Researcher: The target is a DUF2007 domain-containing protein from Spirochaetota: MKTIYSSAFQDDAVVLLSLLHSAGIEGAIMADKMHSMNPLFSFSSMGFDIIVPDEAEEDALALAKDYRERKIKNHP

The starting nanobody is: QVQLVESGGGLVRTGGSLRLSCAASGSSVRILSAKWYRQAPGLQREWIATIQGSGFRAYASSVEGRFTGSRENEETVYLYLNNLEPEDTAVYYCEVFDLSSLRNYWGQGTQVTVSS

A model of the two together, with the target as the first chain:
Amino acid sequence: MKTIYSSAFQDDAVVLLSLLHSAGIEGAIMADKMHSMNPLFSFSSMGFDIIVPDEAEEDALALAKDYRERKIKNHP
Amino acid sequence: QVQLVESGGGLVRTGGSLRLSCAASGSSVRILSAKWYRQAPGLQREWIATIQGSGFRAYASSVEGRFTGSRENEETVYLYLNNLEPEDTAVYYCEVFDLSSLRNYWGQGTQVTVSS
Repeated sequence: MKTIYSSAFQDDAVVLLSLLHSAGIEGAIMADKMHSMNPLFSFSSMGFDIIVPDEAEEDALALAKDYRERKIKNHP
Repeated sequence: QVQLVESGGGLVRTGGSLRLSCAASGSSVRILSAKWYRQAPGLQREWIATIQGSGFRAYASSVEGRFTGSRENEETVYLYLNNLEPEDTAVYYCEVFDLSSLRNYWGQGTQVTVSS
């Protein structure tokens, strides 16, 4: 299993996972819950990683790259 | 803007071979992965092959060893059908995931008919 994407936001990871599944790539979200105790909490302290099988890494990274680029273009 | 066209179907005798193709027309695409399906009359559509850009290939047990998928380039995918049997008679469809649009597209299908 390989990590191919990390986000502070669960909905961001869920969207990319949905795209991976649409492309026929199996994957899962791994959540890091250790950061919830900070009283200055920001959503950036919560980690949501997408992992994929080793054999799918190259394709998943290609999709994640285009996904990230599309997001950048869509933010004012 | 993306139009997929399957081709290569036709009538073939038992034991024969065909090459199906799935290609975008008009617009450029960047096919990351493709899947092939077939639907025989009166039956549900059946997945038969997955072809990923990284070289990963998977096949349904009903066609494994007889069918081989390949990606010629980012715009064209093939399915080689060998040792065809009458049970392989169906309309064959491709579905591709295009990196440029982050969307799936389906073709219209190509008929394969295998005679005794």

Modeller: Every structure and binding outcome here is a computed prediction, not a measurement.

Researcher: Numbering sequentially along each chain, would changing the binder's phenylalanine 97 to tyrosine help or hurt?

Modeller: Hurt badly, the prediction says. In CDR3, Phe97 rests against the target's Ser22, Ala23 and Leu63, and the variant cannot be placed reliably. That largely nonpolar patch may have no room or partner for a hydroxyl.

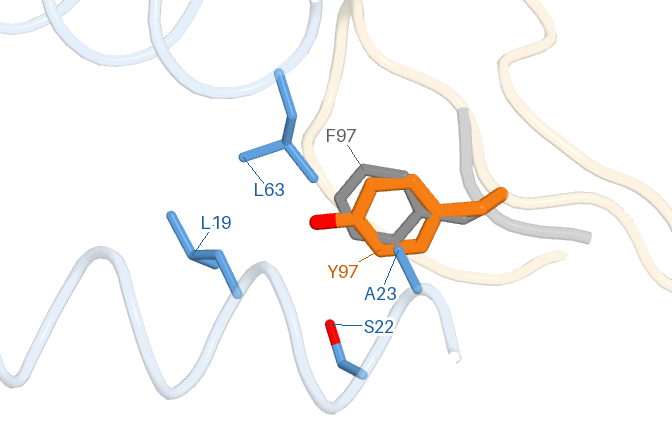
Phenylalanine 97 (gray) to tyrosine (orange), with target Leu19, Ser22, Ala23 and Leu63 in blue. In every panel, a dashed line is a polar contact in that particular model; the text counts only contacts that most of the models share.

Researcher: What verdict would you give leucine 32 to methionine, in CDR1?

Modeller: Unfavourable; predicted binding goes down. Leu32 sits against target Asp59 and Leu63. The variant's position is uncertain, but branched leucine may fit there better than flexible methionine.

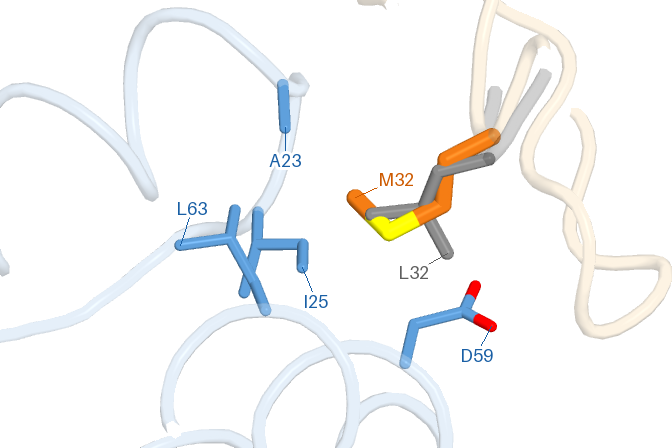
Leucine 32 to methionine, with target Ala23, Ile25, Asp59 and Leu63.

Researcher: Would serine 54 to asparagine, in CDR2, make a stronger or weaker candidate?

Modeller: Neither; it is predicted to be equivalent. Ser54 hydrogen-bonds to target Asp59 through both backbone and side chain. Asparagine keeps the backbone bond and trades the other for one to target Glu55's backbone, apparently an even exchange. The starting design remains the running best.

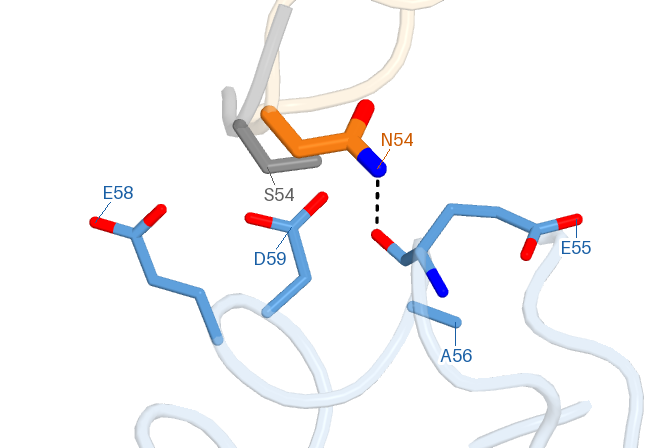
Serine 54 to asparagine, with target Glu55, Ala56, Glu58 and Asp59.

Researcher: Would serine 54 to histidine, with asparagine 104 to serine in CDR3, help or hurt?

Modeller: Hurt, by prediction. The edits remove side chains that hydrogen-bond to the target's Asp59 and Ser22 backbone, respectively. No dependable arrangement emerges, and either loss could matter.

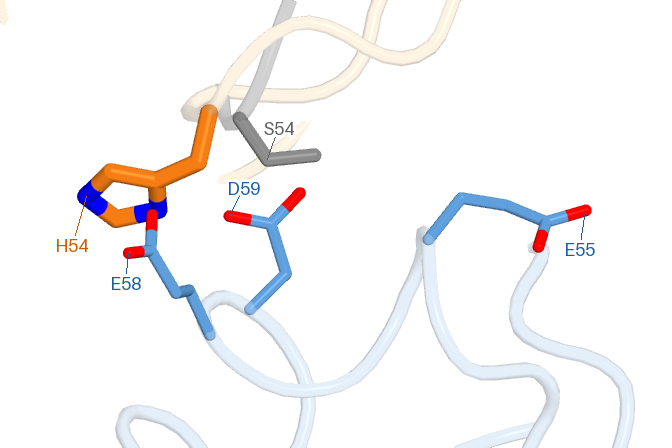
Serine 54 to histidine, with target Glu55, Glu58 and Asp59.

Researcher: What is your verdict on arginine 30 to isoleucine plus phenylalanine 56 to leucine?

Modeller: Very unfavourable; expected binding drops sharply. Arg30 in CDR1 forms a salt bridge with target Asp66, while Phe56 in CDR2 has no lasting contact. Losing the bridge is the likelier cause, but the edits come together and the variant's placement is unresolved.

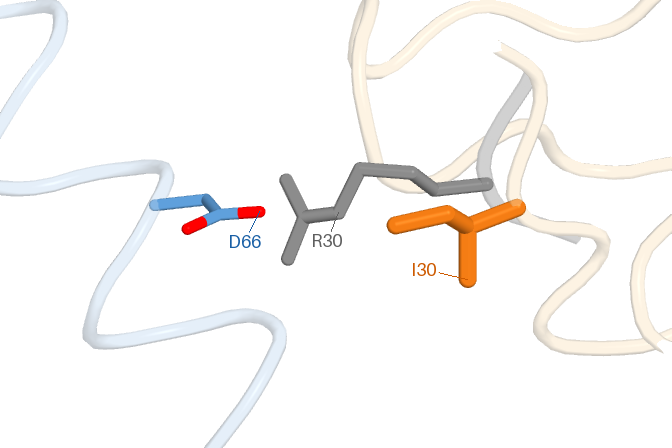
Arginine 30 to isoleucine, with target Asp66.

Researcher: Is a variant with arginine 30 to glutamate and phenylalanine 97 to tryptophan stronger or weaker?

Modeller: Far weaker, as modelled. It finds no convincing fit. Glutamate could repel target Asp66, and tryptophan could crowd the target's Ala23 and Leu63.

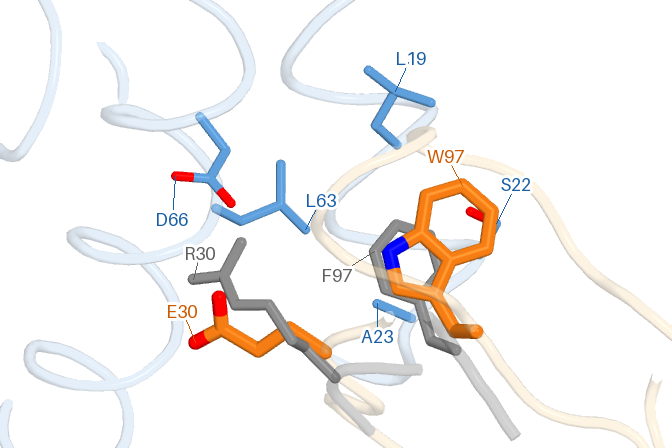
Phenylalanine 97 to tryptophan and arginine 30 to glutamate, with target Leu19, Ser22, Ala23, Leu63 and Asp66.

Researcher: Would serine 33 to threonine with leucine 102 to phenylalanine help or hurt?

Modeller: Help, according to the prediction, and both enter the running best. In CDR1, Thr33 keeps serine's hydrogen bond to the target's Ala23 backbone and adds packing there, plausibly through its methyl group. In CDR3, Phe102 keeps leucine's contacts with target Leu19 and Arg70 and also reaches Leu63, Asp66 and Tyr67. Either edit could supply the gain.

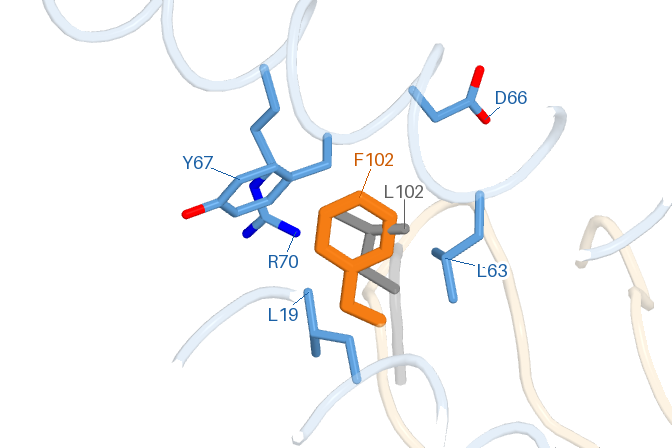
Leucine 102 to phenylalanine, with target Leu19, Leu63, Asp66, Tyr67 and Arg70.

Researcher: How would you judge serine 54 to threonine plus serine 100 to threonine?

Modeller: Very unfavourable; computed binding falls steeply. Position 54 loses its side-chain hydrogen bond to target Asp59, while position 100, in CDR3, only grazes target Arg70 before and after. Branching may turn Thr54's hydroxyl away, though that edit's effect is not isolated.

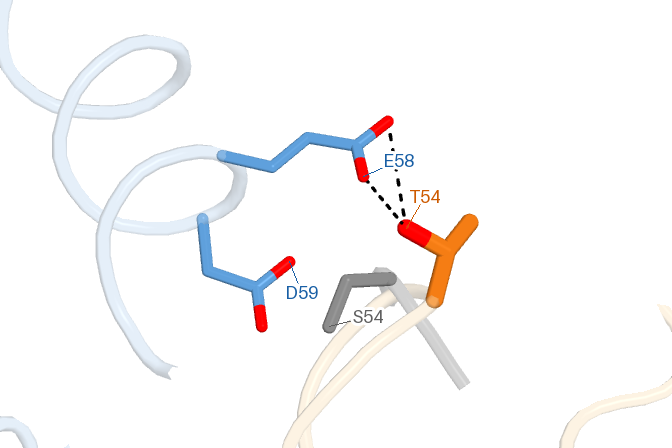
Serine 54 to threonine, with target Glu58 and Asp59.

Researcher: Does glutamine 52 to phenylalanine, in CDR2, give a stronger or weaker candidate?

Modeller: Neither; the prediction is about level, so glutamine stays. A hydrogen bond to the target's Ala23 backbone gives way to packing against its Asp59, and binder Phe56 now meets target Glu55. These changes seem to cancel.

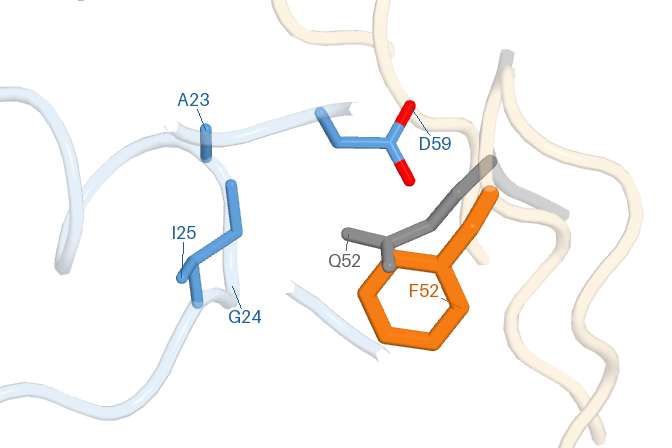
Glutamine 52 to phenylalanine, with target Ala23, Gly24, Ile25 and Asp59.

Researcher: Would serine 100 to aspartate and asparagine 104 to aspartate help or hurt?

Modeller: They are predicted to hurt greatly. Ser100 brushes target Arg70, and Asn104 hydrogen-bonds to the target's Ser22 backbone. The new contacts are uncertain, but aspartate lacks asparagine's donor group, and added negative charge may suit this acidic site poorly.

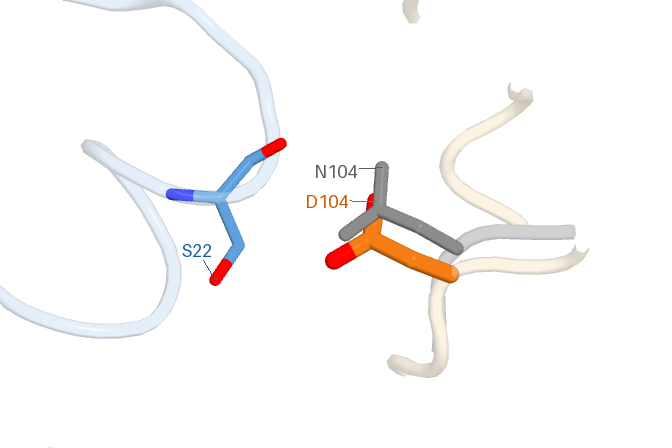
Asparagine 104 to aspartate, with target Ser22.

Researcher: What verdict does phenylalanine 56 to arginine get?

Modeller: Favourable; modelled binding goes up, and the edit is carried forward. Where phenylalanine has no consistent partner, arginine lies against target Glu55 and Ala56. Its positive charge probably complements this acidic stretch. Binder Gln52 also gains a hydrogen bond to the target's Gly24 backbone.

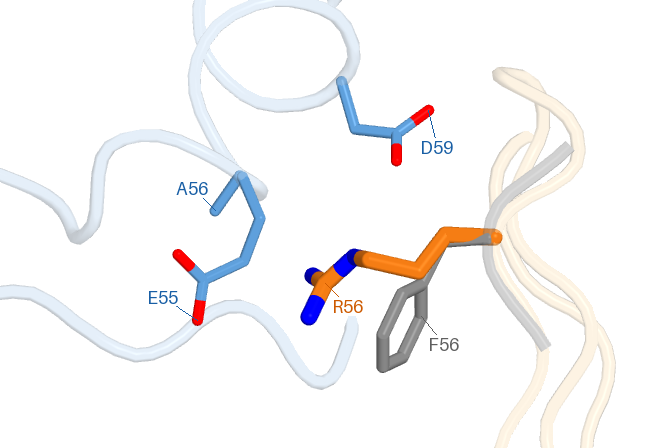
Phenylalanine 56 to arginine, with target Glu55, Ala56 and Asp59.

Researcher: Would the phenylalanine 97 to serine variant be stronger or weaker?

Modeller: Much weaker, by prediction, and without a settled position. Serine is probably too small and polar to replace the ring against target Ser22, Ala23 and Leu63. Since tyrosine also fares badly, both shape and nonpolar character seem to matter.

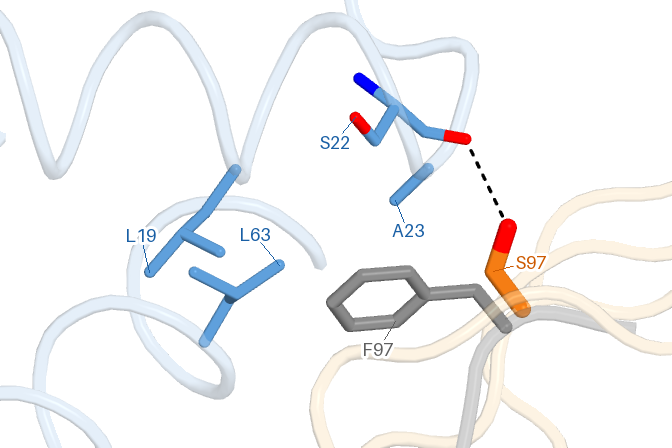
Phenylalanine 97 to serine, with target Leu19, Ser22, Ala23 and Leu63.

Researcher: Do glutamine 52 to arginine and phenylalanine 102 to lysine help or hurt?

Modeller: They are expected to hurt severely. Gln52 contacts target Gly24 and Asp59, and Phe102 covers a patch including target Leu19, Tyr67 and Arg70. The variant has no trustworthy placement. Lysine may put charge on a greasy surface beside that arginine, though binder Arg52 could also contribute.

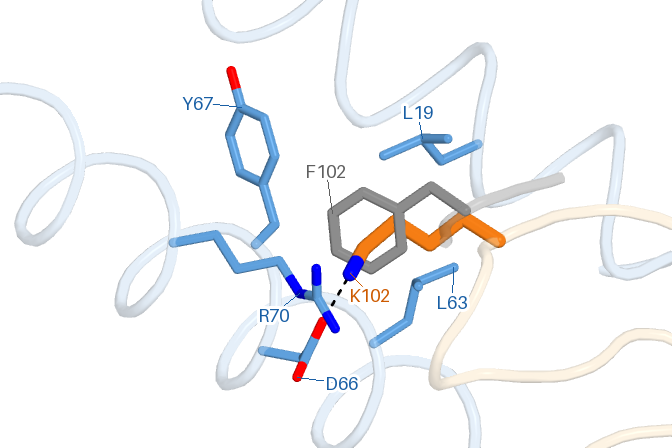
Phenylalanine 102 to lysine, with target Leu19, Leu63, Asp66, Tyr67 and Arg70.

Researcher: Your verdict on glycine 53 to lysine, in CDR2, with phenylalanine 102 to leucine?

Modeller: Favourable; predicted binding rises, and both join the running best. The local contacts don't explain it: Lys53 loses glycine's backbone hydrogen bond to target Asp59, and Leu102 keeps target Leu19, Tyr67 and Arg70 but gives up Leu63 and Asp66. A new salt bridge between binder Arg56 and target Glu26 may account for the gain.

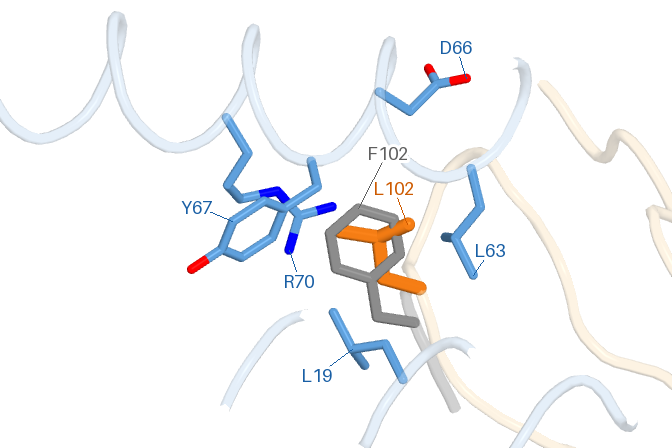
Phenylalanine 102 to leucine, with target Leu19, Leu63, Asp66, Tyr67 and Arg70.

Researcher: On this running best, is serine 54 to asparagine stronger or weaker?

Modeller: Weaker, the prediction suggests. Asparagine again swaps the side-chain bond to target Asp59 for one to Glu55's backbone. This time binder Arg56 loses the Glu26 bridge and its contact with target Ala56, and binder Gln52 leaves Asp59. That may be why a previously neutral edit now has a cost.

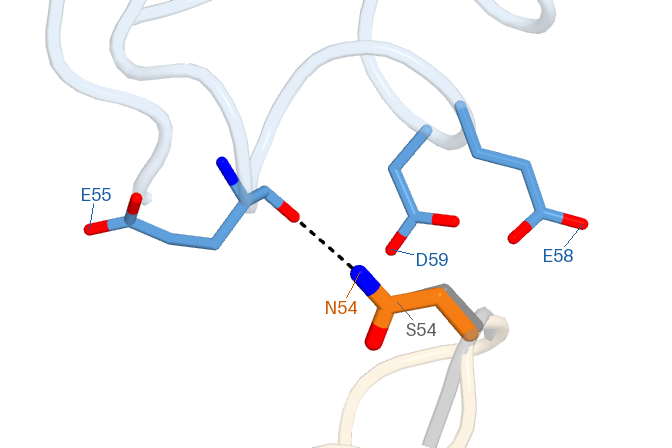
Serine 54 to asparagine, with target Glu55, Glu58 and Asp59.

Researcher: Would serine 54 to arginine with asparagine 104 to threonine help or hurt?

Modeller: Hurt, as computed. Arg54 gains a salt bridge to target Glu58 but lacks serine's side-chain bond to Asp59. Thr104 touches target Ser22 without asparagine's hydrogen bond, and binder Arg56 loses its bridge to target Glu26. The losses seem to outweigh the new pairing.

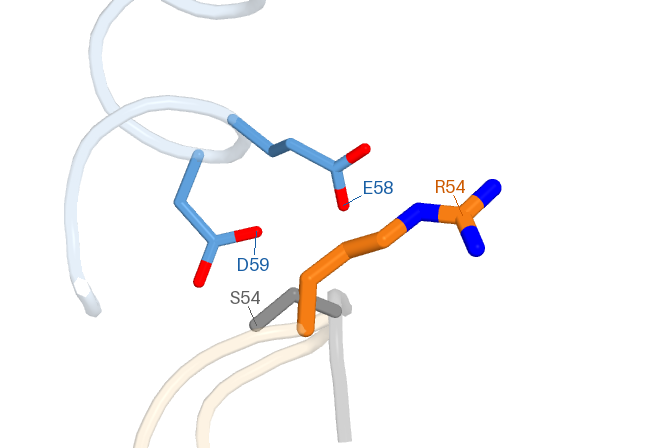
Serine 54 to arginine, with target Glu58 and Asp59.

Researcher: Which design is best overall?

Modeller: The one carrying serine 33 to threonine, glycine 53 to lysine and phenylalanine 56 to arginine, with leucine restored at 102. It is predicted to bind far better than the start, with a confidently modelled interface: QVQLVESGGGLVRTGGSLRLSCAASGSSVRILTAKWYRQAPGLQREWIATIQKSGRRAYASSVEGRFTGSRENEETVYLYLNNLEPEDTAVYYCEVFDLSSLRNYWGQGTQVTVSS

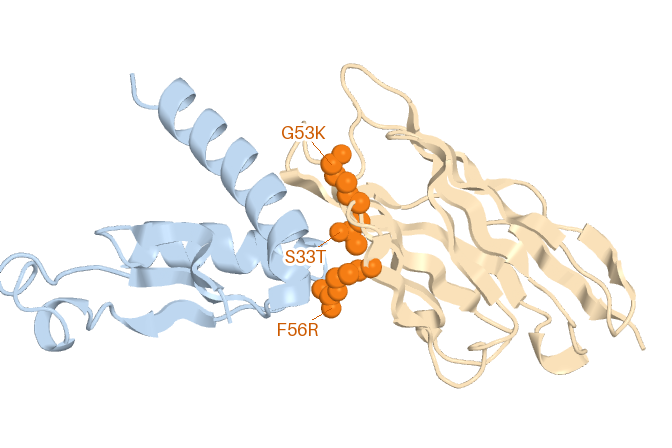
The final complex, with the target pale blue, the binder pale orange and side chains that differ from the start as orange spheres.

Researcher: What does this target want from a binder?

Modeller: The predictions favour nonpolar side chains against the target's helices around Leu19, Ala23 and Leu63: phenylalanine at binder position 97, leucine at 32, and leucine or phenylalanine at 102. Binder Leu99 also sits there, though no variant tests it.

Around these, they favour the binder's Thr33, Ser54 and Asn104 for hydrogen bonds to target Ala23, Asp59 and Ser22, and its Arg30 and Arg56 for salt bridges to target Asp66 and Glu26. Evidence for positions 30, 33, 53, 102 and 104 comes only from paired edits.

They argue against replacing Phe97, putting charge on the nonpolar patch, adding acidic residues near this acidic surface, or gaining a contact at 54 at the expense of its neighbours.